Engineer: The target is the bacterial transcription factor NusG: MSQETAKWYVIHTYSGYEALVKDSLEKMIENNNLSDTILDIKIPTEETIEEKNGKKKVVSRKILPCYVFIKMVYSNDMWFLITNSRGVTGFVGPQGKAIPLGEDEVRKMRLEEKVENIDIEVGDNVRIISGALAGFIGTVEDLVVETQKAKVKVSMFGRDTDVEVDFIQIDKLSNEE
The starting design is a 63-residue minibinder: SMSKSEKEEVIEAFLKFRLRFLAMAGDTDKQTKEFIKRFFKKYNHPYDELARVYEEFLRRRRQ

Folding the sequences together gives this model.
Amino acid sequence: MSQETAKWYVIHTYSGYEALVKDSLEKMIENNNLSDTILDIKIPTEETIEEKNGKKKVVSRKILPCYVFIKMVYSNDMWFLITNSRGVTGFVGPQGKAIPLGEDEVRKMRLEEKVENIDIEVGDNVRIISGALAGFIGTVEDLVVETQKAKVKVSMFGRDTDVEVDFIQIDKLSNEE
Amino acid sequence: SMSKSEKEEVIEAFLKFRLRFLAMAGDTDKQTKEFIKRFFKKYNHPYDELARVYEEFLRRRRQ
């Protein structure tokens, strides 16, 4: 009946509701203590730089509109809760049952890009290689493998600022550049 | 940022996943083709390469 291990499933939403659904599910996790049941929620996006009237800004665009990916322990209770969430039309799957993604599909959709064997340590100098802060250089203040996040101290406008970035967004500066 | 080939790989994997669901429901090549066409058209997909990926997918299925 219920699944014993967490797997990735696909939620279909109305167009434009993807972020609202993700936010609602995150609040549901907190309010109902579901952190052991819902392990991750992702909306596949890419970041592009757009220029309008000489101003550049980073724009995030959805690669798969109307779809939200969820890693969870599947059950009829979870199906009911998620299906009744505002903006959700249902799970992808026959007869209303969700189809879990296979390992190859998870890998190819880049849903679990984790860096477990990083050569970066606290105190290292790194360059941010993607995202809105691409090109900035900073010093690693903290690394959290479980969340794949690094806290990096970056000098911006004459002051040090702590920023949170993903492991895949940073690269170690070899031998002090 | 994600390279063009990385974006194409994500989209292709998702299309194959959606096609796997359609096949489980007894889908045919016609229904599969119409689903893919509606998906690309409905979302005004920014990747001209996706039409090529779709045609390559159909070609591989015929083998």
How does it sit?

Analyst: Every structure and binding outcome here is computed, not measured. The binder's first helix lays Val10, Phe14, Phe17 and Phe21 along a largely hydrophobic surface. Its Lys7, Glu9 and Arg20 form salt bridges with target Glu46, Arg110 and Glu105, respectively.

Engineer: How would you characterise the impact of Lys16Val on the bound state?

Analyst: The predicted bound state is essentially unaltered. Neither side chain at this first-helix position keeps a steady hold on the target. The starting design remains the current lead.

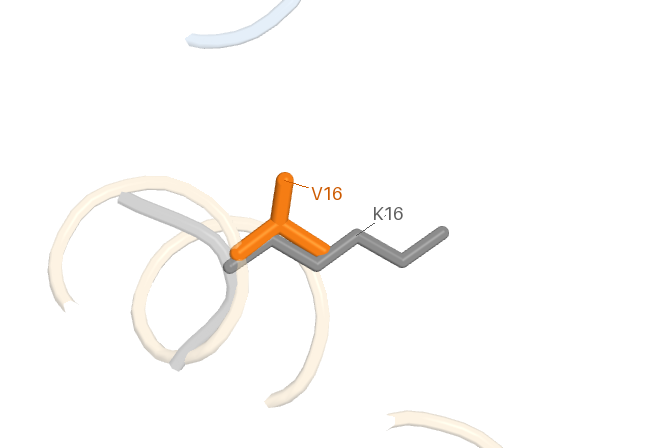
Lys16Val, old side chain gray and new orange, with no target residue (blue in close-ups) near enough to draw. The close-ups each come from a single predicted structure, whose polar contacts are dashed; a bond that most other predictions lack is treated as absent in the text.

Engineer: Does Asp27Ala make this a weaker binder?

Analyst: No, a stronger one is predicted, and it becomes the current lead. This loop position has no steady target contact either way, so the benefit may be indirect. Elsewhere, binder Met24 gains contact with target Ile99 and binder Tyr43 with target Leu64, while some other packing is lost.

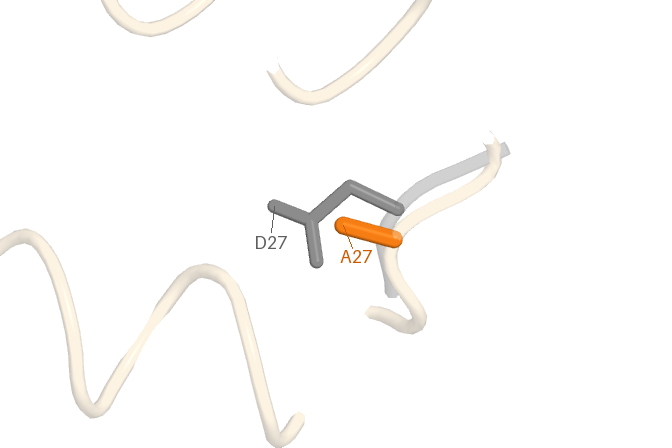
Asp27Ala, with no target residue near enough to draw.

Engineer: Does Lys16Val hurt binding with Ala27 in place?

Analyst: No, it is predicted to help, and the current lead now carries both substitutions. In this background, binder Lys16 lies near target Lys108. Valine only grazes target Glu105, so relief of charge repulsion is the likelier explanation.

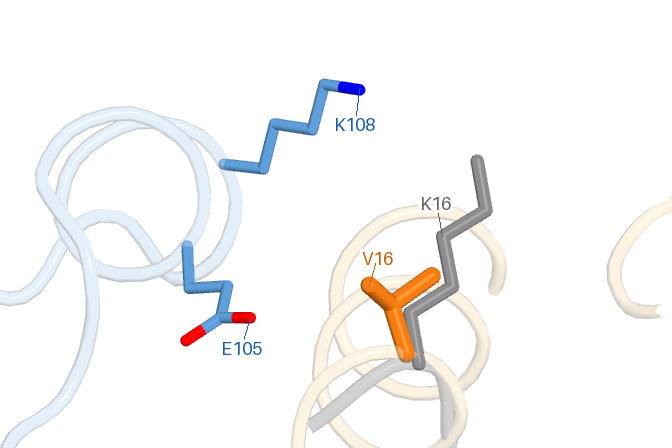
Lys16Val beside target Glu105 and Lys108.

Engineer: What does Glu9Tyr do to the bound state?

Analyst: Its modelled stability is about the same, so the substitution is dropped. Glu9 lies against target Lys108 and pairs with target Arg110, whereas tyrosine merely brushes that lysine. New contacts from binder Val10 to target Ile63 and Leu64 may offset the loss.

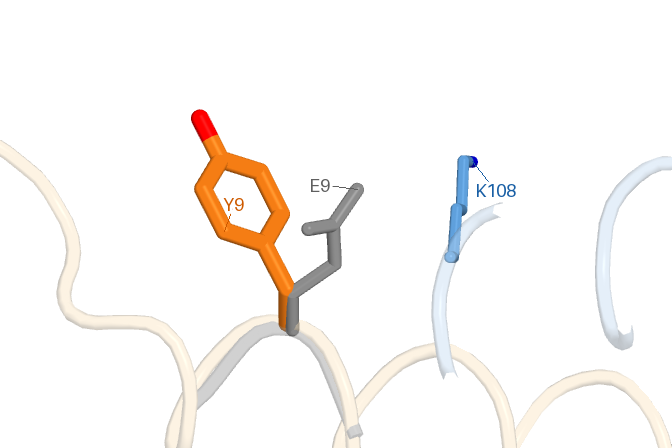
Glu9Tyr near target Lys108, with the old binder laid onto the new pose.

Engineer: Does Ile11Val + Arg18Lys weaken the binder?

Analyst: No, predicted binding is about unchanged, and the current lead stays. The shorter valine scarcely reaches target Ile63, while lysine preserves arginine's hydrogen bond to target Tyr67.

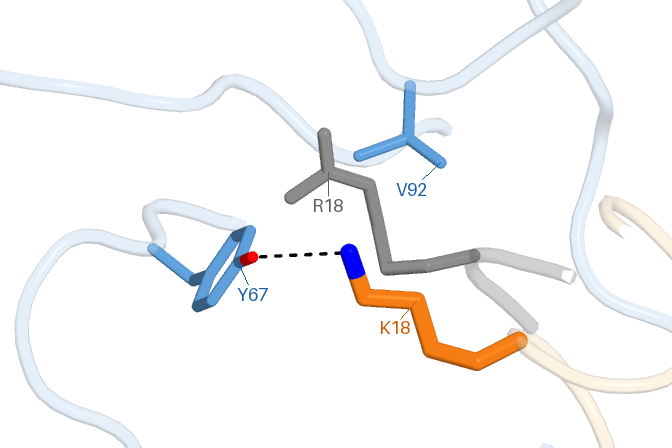
Arg18Lys beside target Tyr67 and Val92.

Engineer: Does Lys7Phe + Ile11Leu hurt binding?

Analyst: Yes, predicted binding suffers, and the pair is set aside. Phenylalanine still meets target Ile63 but cannot keep the salt bridge to target Glu46. Binder position 11 trades its packing against target Ile63 for a glancing touch on target Leu64. The lost charge pair is a plausible cause, though the substitutions are not separated.

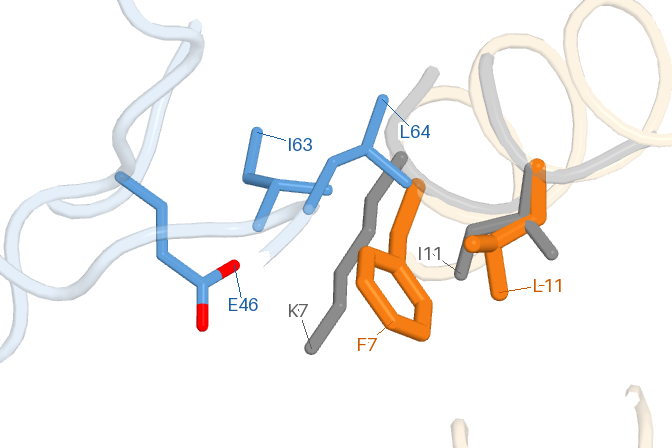
Lys7Phe + Ile11Leu near target Glu46, Ile63 and Leu64, with the old binder laid onto the new pose.

Engineer: How does Val10Phe + Phe17Leu affect the bound state?

Analyst: It is predicted to be destabilised, so neither is kept. Binder position 10 extends its reach from target Met109 to target Pro44, Ile63, Leu64 and Phe69. Position 17 loses the target's Val10, Val92 and Ile99 while gaining its Met109. Either crowding by the new ring or the lost packing could be responsible.

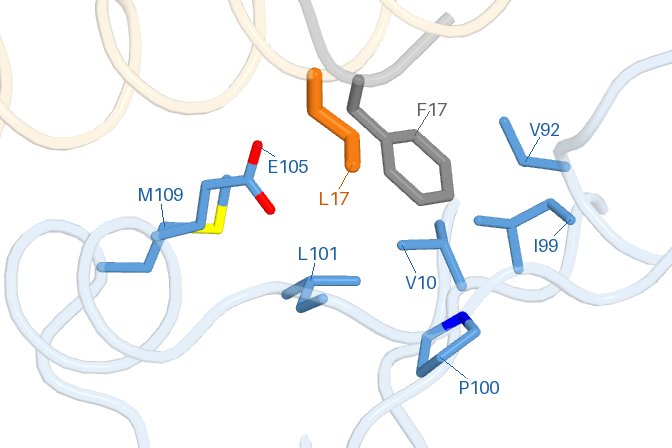
Phe17Leu among target Val10, Val92, Ile99, Leu101, Glu105 and Met109.

Engineer: Does Lys42His make a weaker binder?

Analyst: Yes, weaker in the prediction, so the current lead stands. This second-helix lysine skims target Pro65, Cys66 and Tyr67, and histidine makes no lasting contact. Such faint contacts do not explain the decline well.

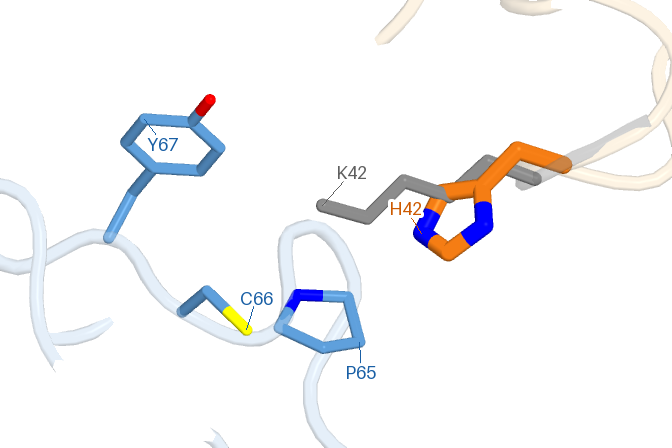
Lys42His near target Pro65, Cys66 and Tyr67.

Engineer: Does Phe14Leu hurt binding?

Analyst: Yes, the predicted loss is large, and Phe14 stays. Its ring sits among target Leu64, Tyr67, Phe69 and Met109, and leucine loses hold of the latter two. This hydrophobic patch seems to need the reach and flat face of an aromatic ring.

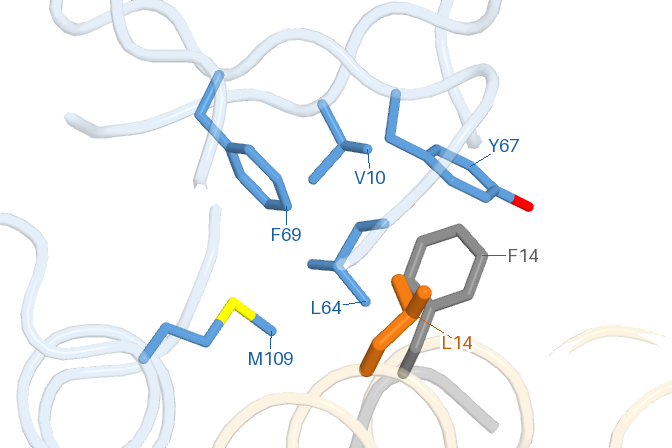
Phe14Leu among target Leu64, Tyr67, Phe69 and Met109.

Engineer: How would you characterise the bound state with Val10Ala + Phe14Leu?

Analyst: Greatly destabilised, as modelled, so this candidate is dropped. Binder Ala10 still meets target Met109, as does binder Leu14 here, but the leucine again misses target Phe69. Binder Arg20 also loses its hydrogen bond to the backbone of target Pro100. Phe14Leu alone could account for a decline this large.

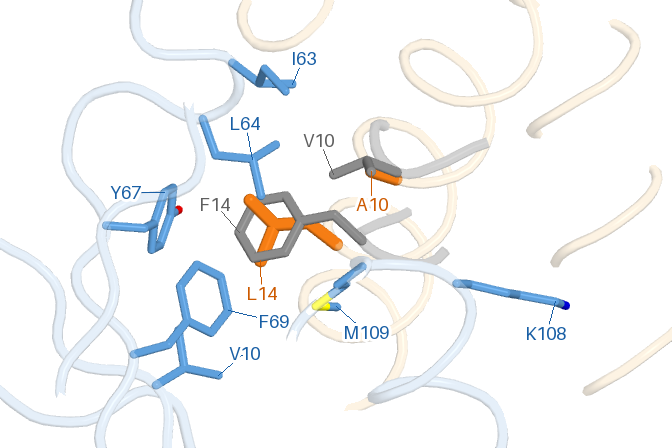
Val10Ala + Phe14Leu near target Ile63, Leu64, Tyr67, Phe69 and Met109.

Engineer: Does Arg20Asp weaken the binder?

Analyst: Yes, it is predicted to be far weaker, so Arg20 stays. Arginine pairs with target Glu105 and donates a hydrogen bond to the target's Pro100 backbone. Aspartate does neither and puts a negative charge near that glutamate, probably turning attraction into repulsion.

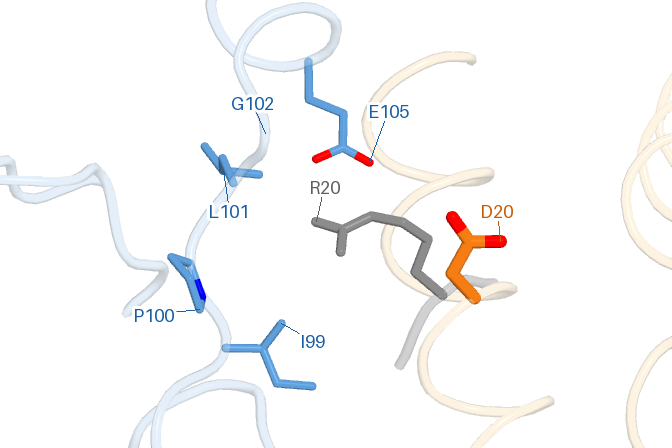
Arg20Asp beside target Pro100 and Glu105.

Engineer: Does Glu6Leu + Arg20Lys hurt binding?

Analyst: No, computed binding is essentially unchanged, and neither is adopted. Leucine rests against target Arg110 as glutamate does. Lysine gives up the backbone hydrogen bond but keeps the salt bridge to target Glu105, suggesting that positive charge matters most at binder position 20.

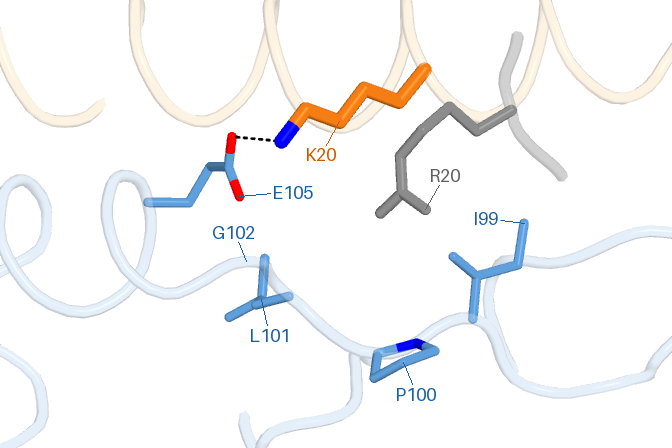
Arg20Lys beside target Pro100 and Glu105.

Engineer: What is the impact of Phe21Ile on the bound state?

Analyst: Little change is predicted, and the current lead holds. Isoleucine covers the same target loop residues, Val92, Gly93, Pro94 and Ile99, so an aromatic ring appears unnecessary here.

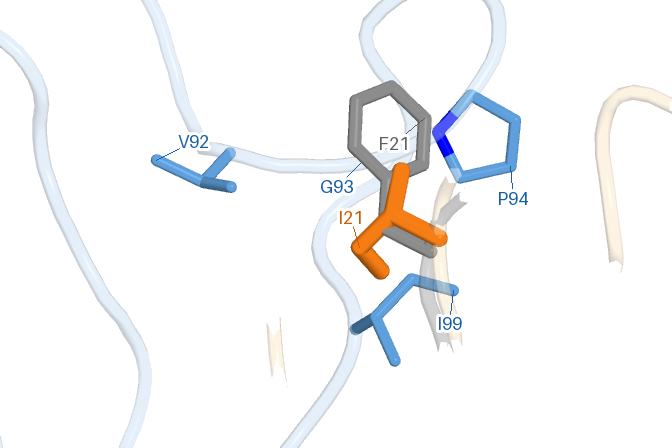
Phe21Ile against target Val92, Gly93, Pro94 and Ile99.

Engineer: Does Phe17Ile make a weaker binder?

Analyst: No, expected binding is about the same, and it is not carried forward. Isoleucine loses the target's Val10, Val92 and Ile99, keeps its Leu101 and Glu105, and gains its Met109. Binder Arg18 now leans on target Val92, which may partly compensate.

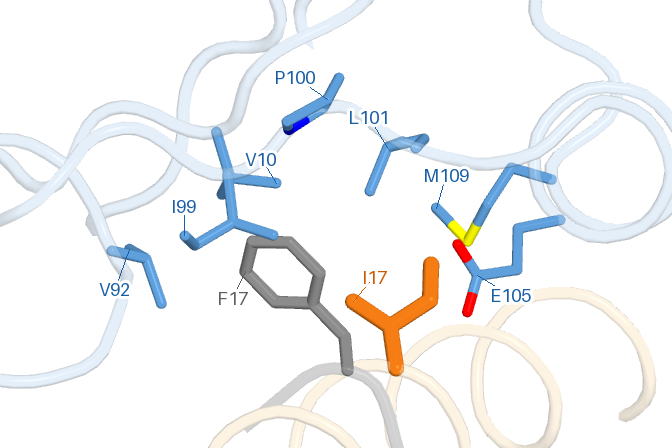
Phe17Ile among target Val10, Val92, Ile99, Leu101, Glu105 and Met109.

Engineer: Does Phe21Ala + Ala51Met hurt binding?

Analyst: No, the pair helps in the prediction, and both join the current lead. Alanine only skims the target loop residues that the ring covers, while binder Ala25 gains contact with target Pro94, perhaps because the helix can settle closer. Position 51, in the binder's third helix, has no steady target contact before or after. Neither substitution can take the credit alone.

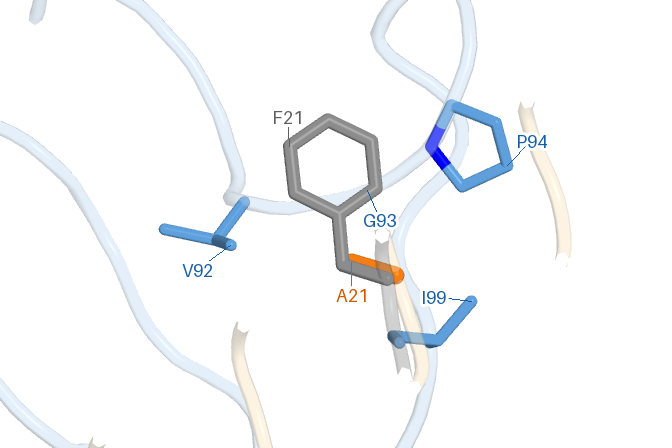
Phe21Ala beside target Val92, Gly93, Pro94 and Ile99.

Engineer: How does the bound state respond to Glu6Arg + Val10Leu?

Analyst: Its predicted stability hardly moves, so neither is kept. Arginine gains a salt bridge to target Glu113 and contact with target Ile168, but lies against the like-charged target Arg110. Leucine keeps valine's contacts and adds target Pro44. The gains and the repulsion may cancel.

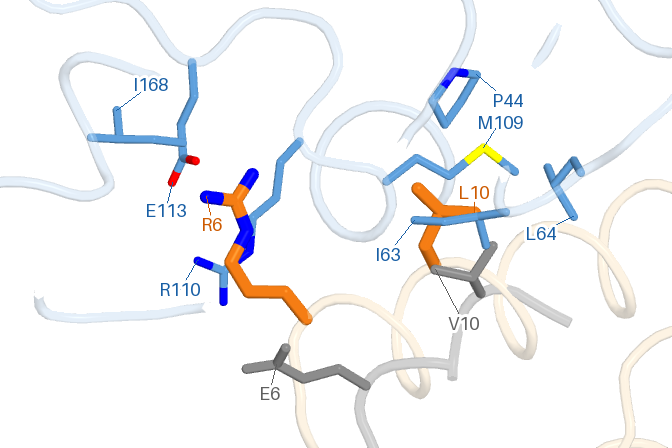
Glu6Arg + Val10Leu near target Pro44, Met109, Arg110, Glu113 and Ile168.

Engineer: Does Lys7Ala + Glu9Gln weaken the binder?

Analyst: Yes, weaker binding is predicted, and the current lead stays. The salt bridges to target Glu46 and Arg110 disappear, as does binder Ala25's contact with target Pro94. Since Glu9Tyr is tolerated, losing Lys7 is the likelier cause, though that remains an inference.

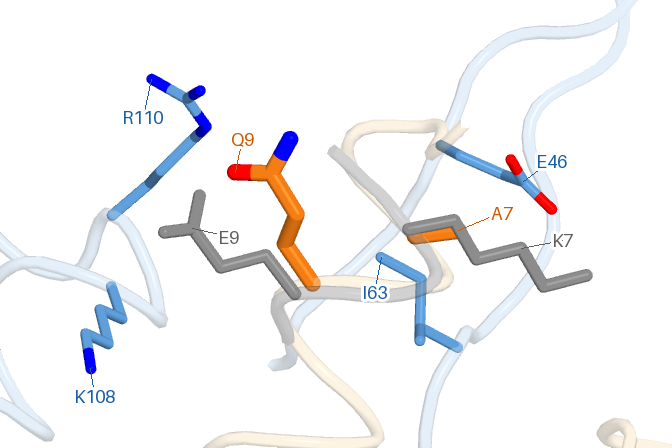
Lys7Ala + Glu9Gln near target Glu46, Ile63, Lys108 and Arg110.

Engineer: Does Phe17Leu alone hurt binding?

Analyst: No, modelled binding is essentially unchanged, and Phe17 stays. Here leucine retains the target's Val10, Val92, Ile99 and Leu101. That points toward Val10Phe as the trouble in the earlier pair, although the backgrounds differ.

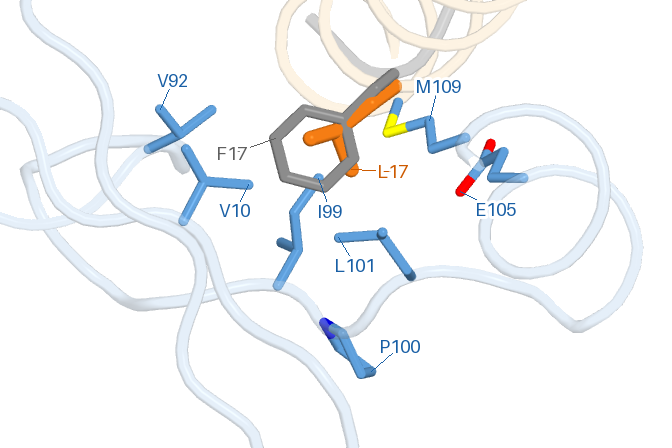
Phe17Leu among target Val10, Val92, Ile99 and Leu101.

Engineer: Which candidate is best overall?

Analyst: The one carrying Lys16Val + Phe21Ala + Asp27Ala + Ala51Met, which has a confidently modelled interface and is predicted to bind far better than the start: SMSKSEKEEVIEAFLVFRLRALAMAGATDKQTKEFIKRFFKKYNHPYDELMRVYEEFLRRRRQ

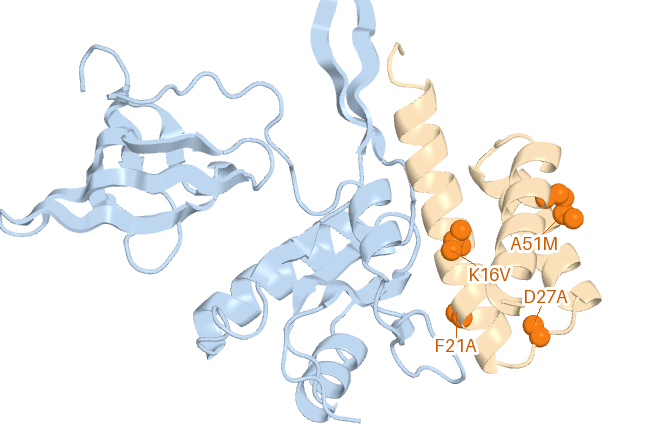
The final complex, target pale blue and binder pale orange, with side chains that differ from the start as orange spheres.

Engineer: What does this target want from a binder?

Analyst: The predictions favour a hydrophobic helix face bordered by complementary charges. The clearest preferences are binder Phe14, against target Leu64, Tyr67, Phe69 and Met109, and arginine or lysine at binder position 20, facing target Glu105. Binder Lys7 opposite target Glu46 probably contributes, and lysine is preferred to histidine at binder position 42.

Binder position 17 accepts phenylalanine, leucine or isoleucine, and position 10 accepts valine or, alongside Arg6, leucine. Ala27 is favoured, as are Val16 once Ala27 is present and Ala21 together with Met51. The predictions argue most strongly against shrinking Phe14 to leucine or placing an acid at position 20, and more tentatively against removing Lys7's charge or putting a bulky ring at position 10.